Side-chain swaps in a minibinder against a Streptomyces 2TM effector domain-containing protein

The binder covers a largely helical surface of the SMODS and SLOG-associating 2TM effector domain-containing protein from Streptomyces, where arginines lie alongside acidic and small nonpolar side chains. All structures and binding changes described here come from a model's predictions for each variant, not from measurements.

Target sequence: MGSILDVSGELATVGATAASALVVAMAGDGWRGFRGWLGSWFGRGGESAAARQLDRLDRDRAALVAVPEDERADRAGDLSAAWAVRLQDAADEDHEAAQELLDYVKQWRSDHPEAAPQVTVVRQRAEAKGKSHVTQVGRDQTVINPGRS

Starting binder, 65 residues: SEAERRRAEQRRPYTNFFLSKARGSLKALEKAIEEGDEEAIRQVLKIFKTRLEDHLEDLARVDAQ

Predicted starting complex, target first:
Amino acid sequence: MGSILDVSGELATVGATAASALVVAMAGDGWRGFRGWLGSWFGRGGESAAARQLDRLDRDRAALVAVPEDERADRAGDLSAAWAVRLQDAADEDHEAAQELLDYVKQWRSDHPEAAPQVTVVRQRAEAKGKSHVTQVGRDQTVINPGRS
Amino acid sequence: SEAERRRAEQRRPYTNFFLSKARGSLKALEKAIEEGDEEAIRQVLKIFKTRLEDHLEDLARVDAQ
Repeated sequence: MGSILDVSGELATVGATAASALVVAMAGDGWRGFRGWLGSWFGRGGESAAARQLDRLDRDRAALVAVPEDERADRAGDLSAAWAVRLQDAADEDHEAAQELLDYVKQWRSDHPEAAPQVTVVRQRAEAKGKSHVTQVGRDQTVINPGRS
Repeated sequence: SEAERRRAEQRRPYTNFFLSKARGSLKALEKAIEEGDEEAIRQVLKIFKTRLEDHLEDLARVDAQ
């Protein structure tokens, strides 16, 4: 009973799990390995599908590493939220692909223990993007923060 | 024409996929509006935008064949 629910839960969020690791890899060591693996993974839909996703990955990485350090956490959160959609949508079409993605990300995180704090922060930022959007719309972040008593 | 028919057939899986996800976005949006959750509304719209822009790129590739 619990095993079935655990597998469904992990696969239901595999896109978000993978996206946070991916975005950390974009800014650090291990980018080439992760990118190469994703190229093969997206390639199950054909060479054109893989080429499109690799182009998106390269553009997003270039944008991430180009921003000032004080903007990088917000950009990483935004990128993680977008890639969670793309990865989850692909995983939802193919159960074997979903399991492969989950296994790869678990292995990648095991191989990069130094990345664990950053992966956690990026995932938390991506999940909190609603709060960031409210603040951005308001423009006056110092005025609206009633939950900080 | 036969070429137009072939491109229409190639577009159909992409369009069916996008429409399925768009229905989910609509349900999520209706729930977020009912709950008054402005953060969820913006999140749903960002997700929809990502899917729409990706979908348009996919269609452009089919049309170029």

The binder's second helix supplies most of the starting interface. Its Asp54, Glu57 and Asp58 form salt bridges with a cluster of target arginines, Arg52, Arg56 and Arg86. Binder Ile47 and Arg51 rest against target Val85, and Arg51 also pairs with target Asp89, as does Lys21 from the first helix. This design is the initial baseline, and each mutant is made from and compared with the baseline current at that point. Residues belong to the binder unless assigned to the target.

The mutant p.Arg42His + p.Asp58Tyr is predicted to be strongly deleterious. Both sites lie in the second helix, where Arg42 has no stable partner and Asp58 forms a salt bridge with target Arg52. Tyrosine cannot supply that charge, which is a plausible cause, but the mutant cannot be placed reliably on the target and the swaps are not separated.

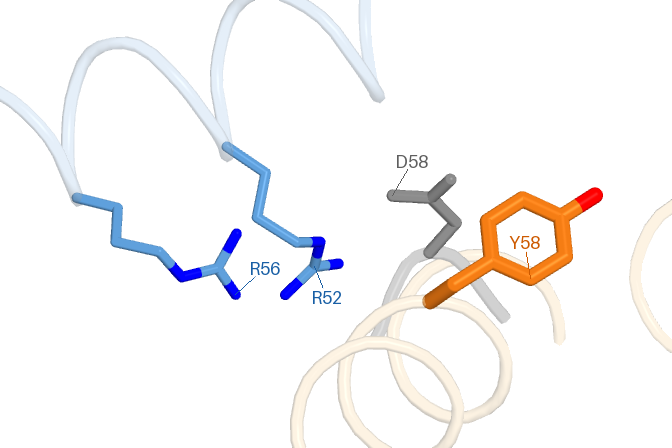
The p.Asp58Tyr swap beside target Arg52 and Arg56, with the old side chain in gray, the new one in orange and target residues in blue. Here and below, any dashes link polar atoms that lie close in one sampled model; the discussion ignores those that don't recur across predictions.

With p.Asp54Gly + p.Arg61Met, the design is less likely to bind, by the model. Baseline Asp54 bridges target Arg56 and Arg86, while Arg61, near the end of the same helix, lies against target Arg52. Glycine removes the bridging carboxylate and tends to loosen helices. Either effect could matter, although the mutant's position is uncertain and methionine may contribute.

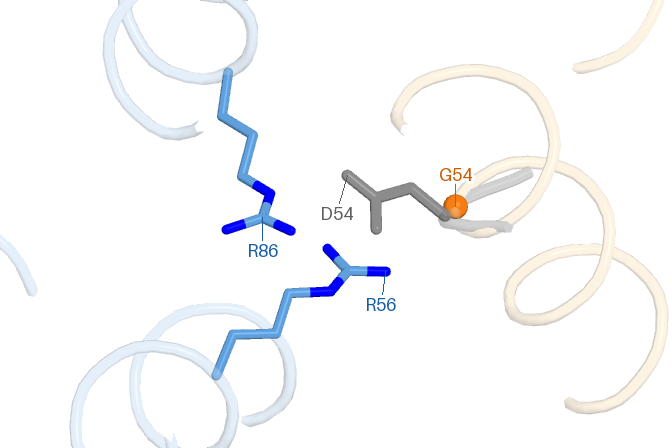
The p.Asp54Gly swap, overlaid on the baseline pose, with target Arg56 and Arg86.

The pair p.Arg42Glu + p.Glu57Asp is predicted to be beneficial and becomes the baseline. The shorter Asp57 keeps the salt bridge to target Arg56 and adds one to target Arg59, whereas position 42 has no lasting contact in either form. The binder shifts, bringing Glu39 to target Lys131 and Thr50 to target Ala82 while giving up contacts that include the bridge from Lys21 to target Asp89. Better charge pairing may explain the gain, but neither swap can be credited alone.

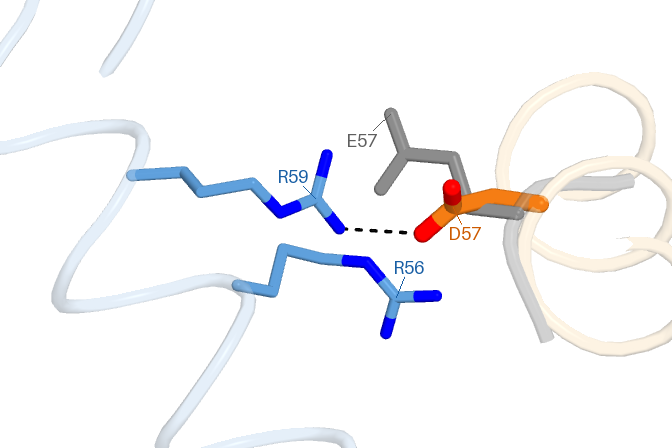
The p.Glu57Asp swap with target Arg56 and Arg59, the old binder superimposed on the new pose.

Introducing p.Lys21Arg + p.Arg51Asn is predicted to destabilize the complex severely. In this baseline Lys21 only grazes target Asp89, while Arg51 holds a salt bridge to it. Asparagine is shorter and uncharged, so loss of that bridge is a reasonable explanation, though the model finds no dependable arrangement in which to examine the new side chains.

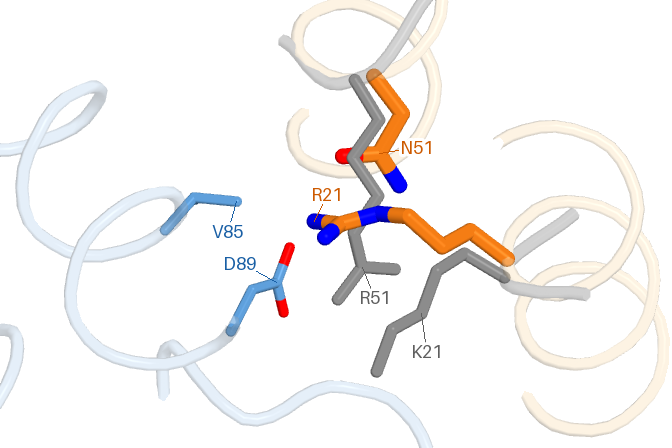
The p.Lys21Arg + p.Arg51Asn swaps, overlaid on the baseline pose, with target Val85 and Asp89.

The mutant p.Ala28Ile + p.Asp54Glu is predicted to bind much more weakly. Ala28, in the first helix, makes only marginal contact with target Val137, and Asp54 pairs with target Arg56 and Arg86. Glutamate preserves the charge but carries it farther out, which may spoil the fit to these arginines. The mutant's placement is unresolved, and the added bulk at position 28 could also matter.

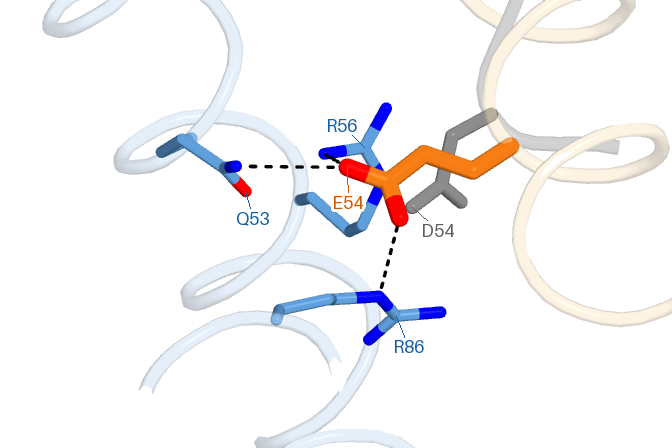
The p.Asp54Glu swap with target Gln53, Arg56 and Arg86.

The single swap p.Asp58Phe is predicted to be highly deleterious. Asp58 pairs with target Arg56 in the current baseline, and with phenylalanine in its place the model no longer settles on a binding mode. Here the loss belongs to position 58 alone. It agrees with the earlier tyrosine mutant and suggests that an aromatic ring cannot stand in for the carboxylate facing these arginines.

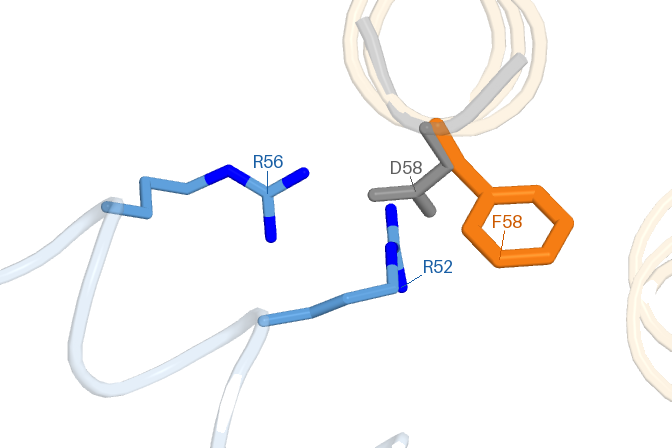
The p.Asp58Phe swap with target Arg52 and Arg56.

The combination p.Phe48Tyr + p.Arg61Trp is predicted to stabilize the complex, and both swaps are carried forward. Position 48, in the second helix, has no persistent target contact before or after. Arg61 pairs with target Asp55 but also lies near the like-charged target Arg59, whereas Trp61 rests against target Arg52. In the shifted complex Asp58 gains a bridge to target Arg52, while Glu39 and Asp57 lose theirs to target Lys131 and Arg56, respectively. Tryptophan may relieve repulsion and offer arginine a broad packing face, although a contribution from Tyr48 cannot be excluded.

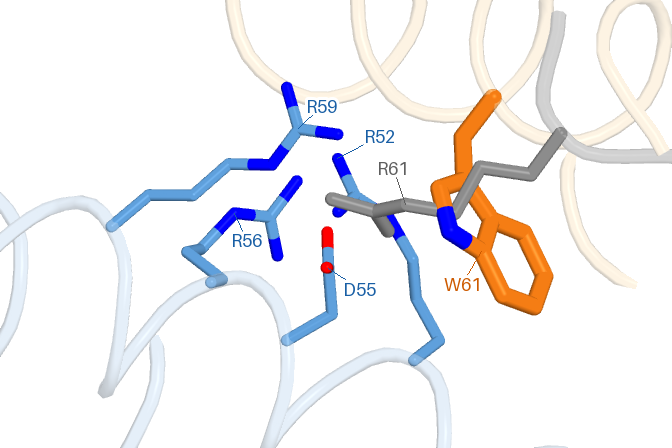
The p.Arg61Trp swap with target Arg52, Asp55, Arg56 and Arg59.

A mutant carrying p.Asp54Glu + p.Trp61Lys is far less likely to bind, by the model. Baseline Asp54 lies against target Arg56 and pairs with target Arg86, while Trp61 covers target Arg52. No trustworthy complex emerges for the mutant. Glutamate again accompanies a large loss, but lysine also replaces a ring with a positive charge beside an arginine, so either swap could be responsible.

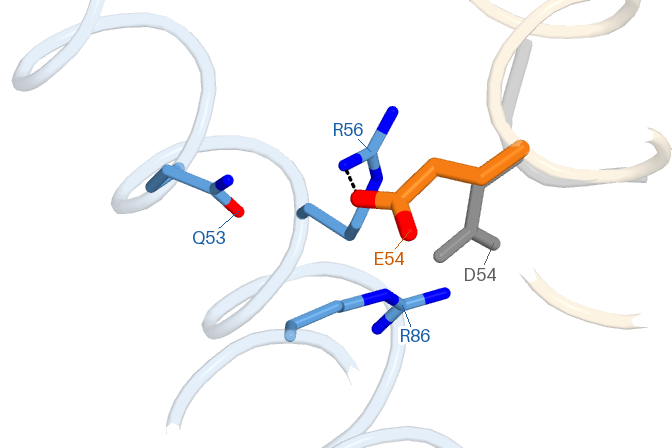
The p.Asp54Glu swap among target Gln53, Arg56 and Arg86.

For p.Lys21Arg + p.Asp54Asn, the prediction is much weaker binding. Arg21 turns a glancing contact into salt bridges with target Asp89, Asp92 and Glu93 as the binder shifts. Asn54 hydrogen bonds to target Arg86 but loses both the salt bridge there and the contacts with target Arg56. The new bridges evidently do not rescue the design, which suggests that position 54 needs the charge of aspartate as well as its size.

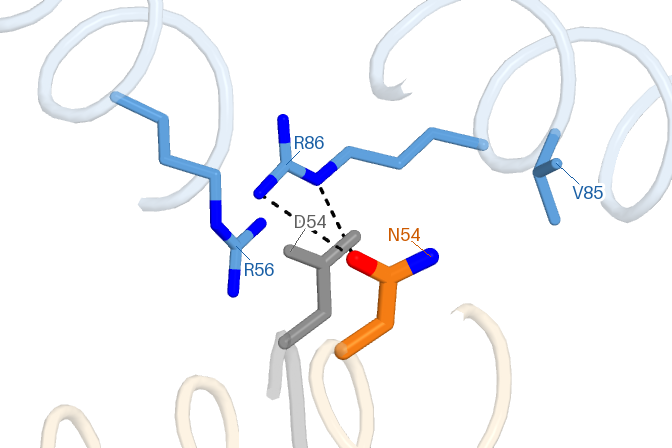
The p.Asp54Asn swap with target Arg56, Val85 and Arg86.

The pair p.Glu42Asp + p.Arg51Leu is predicted to destabilize the complex greatly. Glu42 touches target Val134 in this baseline, and Arg51 pairs with target Asp89. One swap shortens an acid, while the other removes a positive charge facing an acid. The latter seems the likelier cause, but the mutant is placed too uncertainly for its contacts to settle the matter.

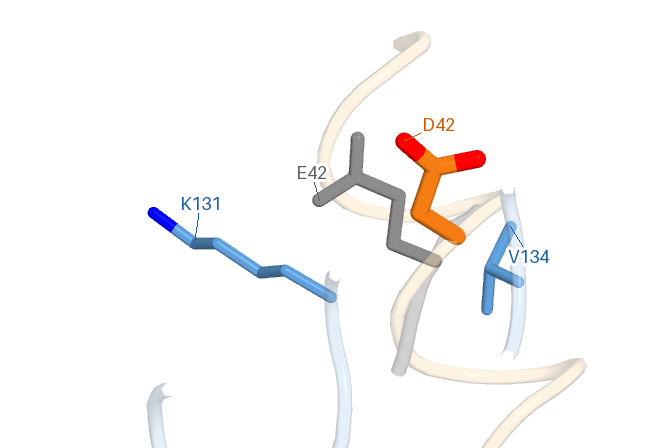
The p.Glu42Asp swap, overlaid on the baseline pose, with target Lys131 and Val134.

The mutant p.Glu39Trp + p.Asp58Glu is predicted to be strongly deleterious. Early in the second helix, Trp39 lies against target Lys131, which Glu39 scarcely reaches. Glu58 retains the bridge to target Arg52 but not that to target Arg56. The binder moves, and Thr50 leaves target Ala82, although Asp57 gains bridges to target Arg56 and Arg59. Side-chain length may therefore matter at position 58, but the tryptophan could share responsibility.

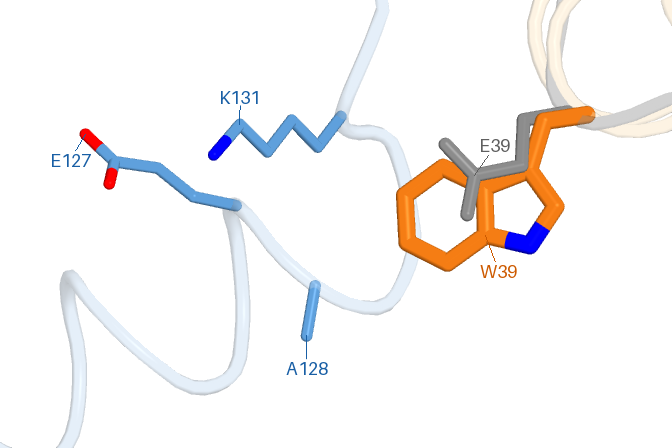
The p.Glu39Trp swap with target Glu127, Ala128 and Lys131, the old binder superimposed on the new pose.

On its own, p.Glu42Asp is predicted to be neutral, and the baseline keeps Glu42. Either acid rests against target Val134, and Lys21 gains packing against target Asp89 without evident benefit. Because this swap is tolerated alone, the large loss seen when it is combined with p.Arg51Leu points to the leucine.

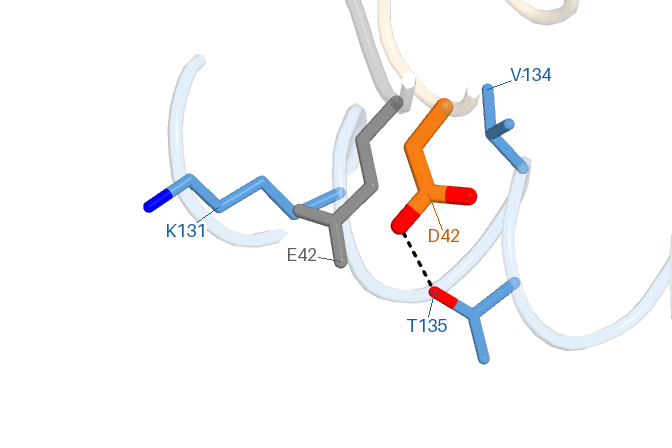
The p.Glu42Asp swap with target Lys131, Val134 and Thr135.

With p.Gln10Leu + p.Arg51Leu, the design is much less likely to bind, by the model. Position 10, in the first helix, has no regular target partner in either form. Leu51 settles against target Val85 in a shifted complex, but the salt bridge to target Asp89 is gone. Together with the other replacements of Arg51, this suggests that nonpolar packing does not make up for the charge pair.

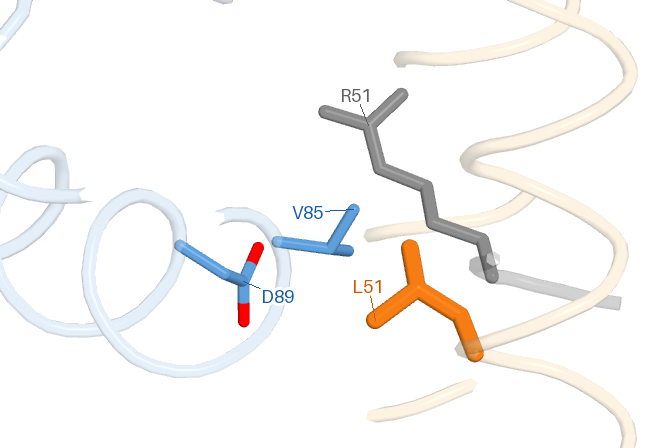
The p.Arg51Leu swap with target Val85 and Asp89.

The mutant p.Thr50Ile is predicted to bind more tightly and becomes the baseline. Midway along the second helix, Thr50 contacts target Ala82 and Val85, and isoleucine extends that coverage to target Ala81. It keeps the branched shape of threonine while replacing the hydroxyl with hydrocarbon, which probably suits this small nonpolar patch. The binder also shifts, and Lys46 gains a hydrogen bond to the backbone of target Ala126.

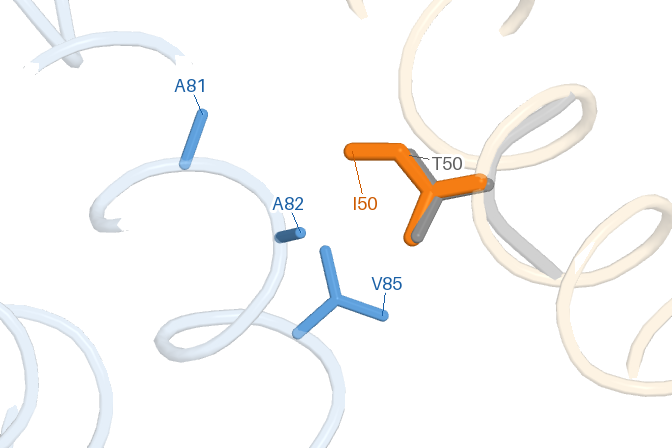
The p.Thr50Ile swap with target Ala81, Ala82 and Val85, the old binder superimposed on the new pose.

The swap p.His55Tyr is predicted to destabilize the complex severely. Neither side chain makes sustained target contact from this second-helix site, so direct contacts do not explain the result. The binder repositions, gaining some interactions but losing others, including those of Lys46 with target Ala126 and Asp58 with target Arg56. The larger ring may act indirectly, through the binder's own packing.

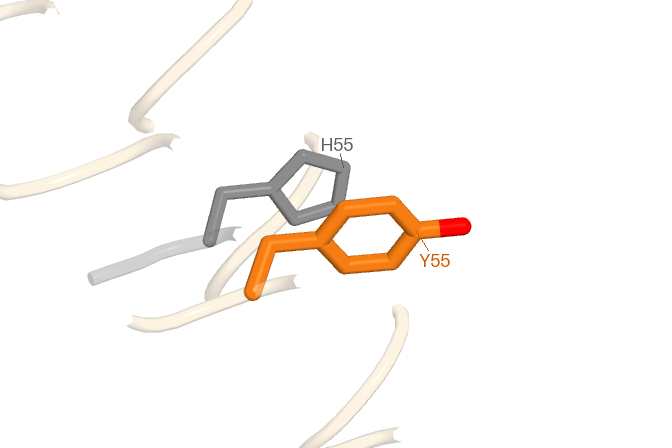
The p.His55Tyr swap, with no target residue near enough to be drawn.

Combining p.Ile47Phe + p.Ile50Phe is predicted to be highly deleterious. Phe47 stays on target Val85, as Ile47 does, while Phe50 keeps target Ala82 and Val85 but exchanges target Ala81 for target Arg86. The binder shifts and Lys46 loses its hydrogen bond to target Ala126. The patch may be too confined for both rings, although their separate effects are unknown.

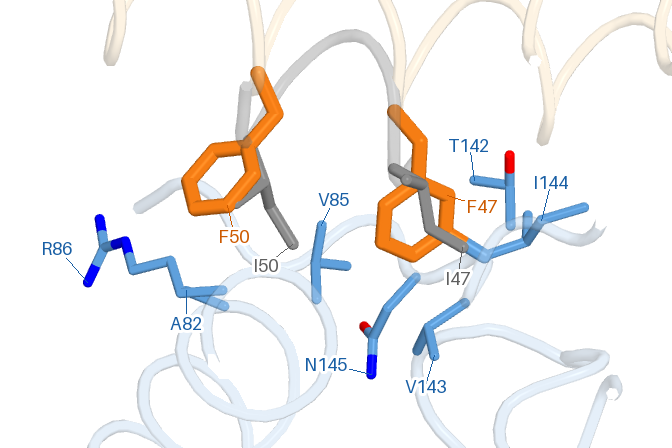
The p.Ile47Phe + p.Ile50Phe swaps with target Ala82, Val85, Arg86 and Thr142 through Asn145.

The mutant p.Phe18Tyr + p.Lys49Pro is predicted to bind far more weakly. Neither position holds a consistent target contact before or after. In the shifted complex Lys21 gains a bridge to target Glu93 and Lys46 meets target Gly130, neither of which accounts for a loss. Proline lacks the backbone amide hydrogen that a helix uses and may distort the second helix next to Ile50, though Tyr18 in the first helix could also contribute.

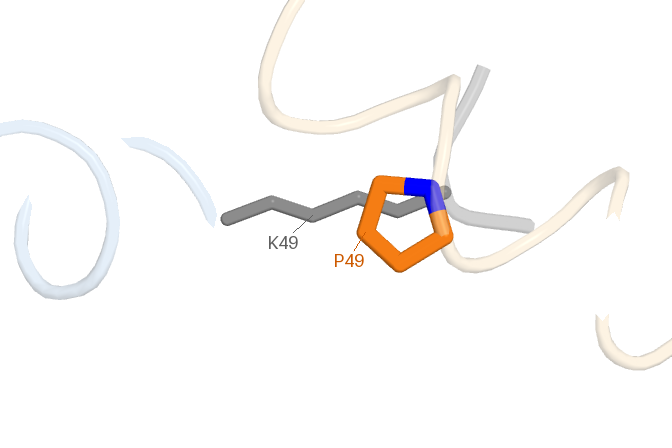
The p.Lys49Pro swap, the old binder superimposed on the new pose, with no target residue near enough to be drawn.

The best design overall carries p.Arg42Glu + p.Phe48Tyr + p.Thr50Ile + p.Glu57Asp + p.Arg61Trp. It is predicted to bind much more tightly than the starting binder, and its interface is modelled with confidence.

Final binder: SEAERRRAEQRRPYTNFFLSKARGSLKALEKAIEEGDEEAIEQVLKIYKIRLEDHLDDLAWVDAQ

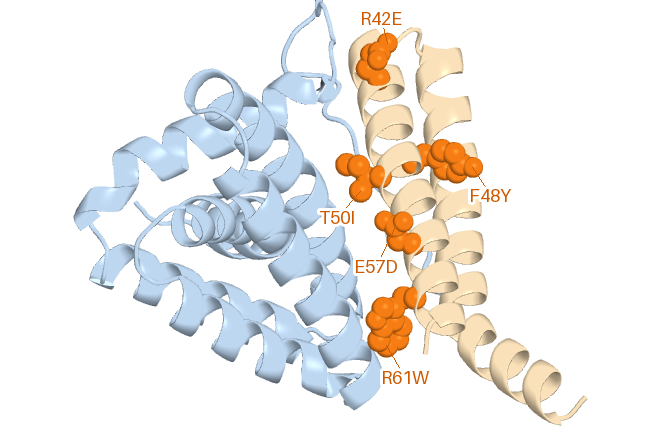
The whole final complex, with the target in pale blue, the binder in pale orange and side chains that differ from the start as orange spheres.

Against this target, the predictions favor a binder whose second helix matches charged and nonpolar patches in turn. Short acids at positions 54 and 58 engage target Arg52, Arg56 and Arg86. Branched aliphatic side chains at 47 and 50 cover target Ala81, Ala82 and Val85, with Ile50 the only gain traced to a single swap. Arginine at 51 pairs with target Asp89, supported by Phe17 and Lys21, while Lys46 reaches the backbone of target Ala126. A broad aromatic ring at 61 lies on target Ala51 and Arg52, although Trp61, like Asp57, is favored only as part of a pair of swaps.

The predictions disfavor aromatic rings at 58, loss of the positive charge at 51 and tyrosine at 55. With less certainty, because the evidence comes from paired swaps, they also disfavor lengthening the acid at 54 or 58, removing the charge at 54, placing phenylalanine at both 47 and 50, and putting proline within the binding helix.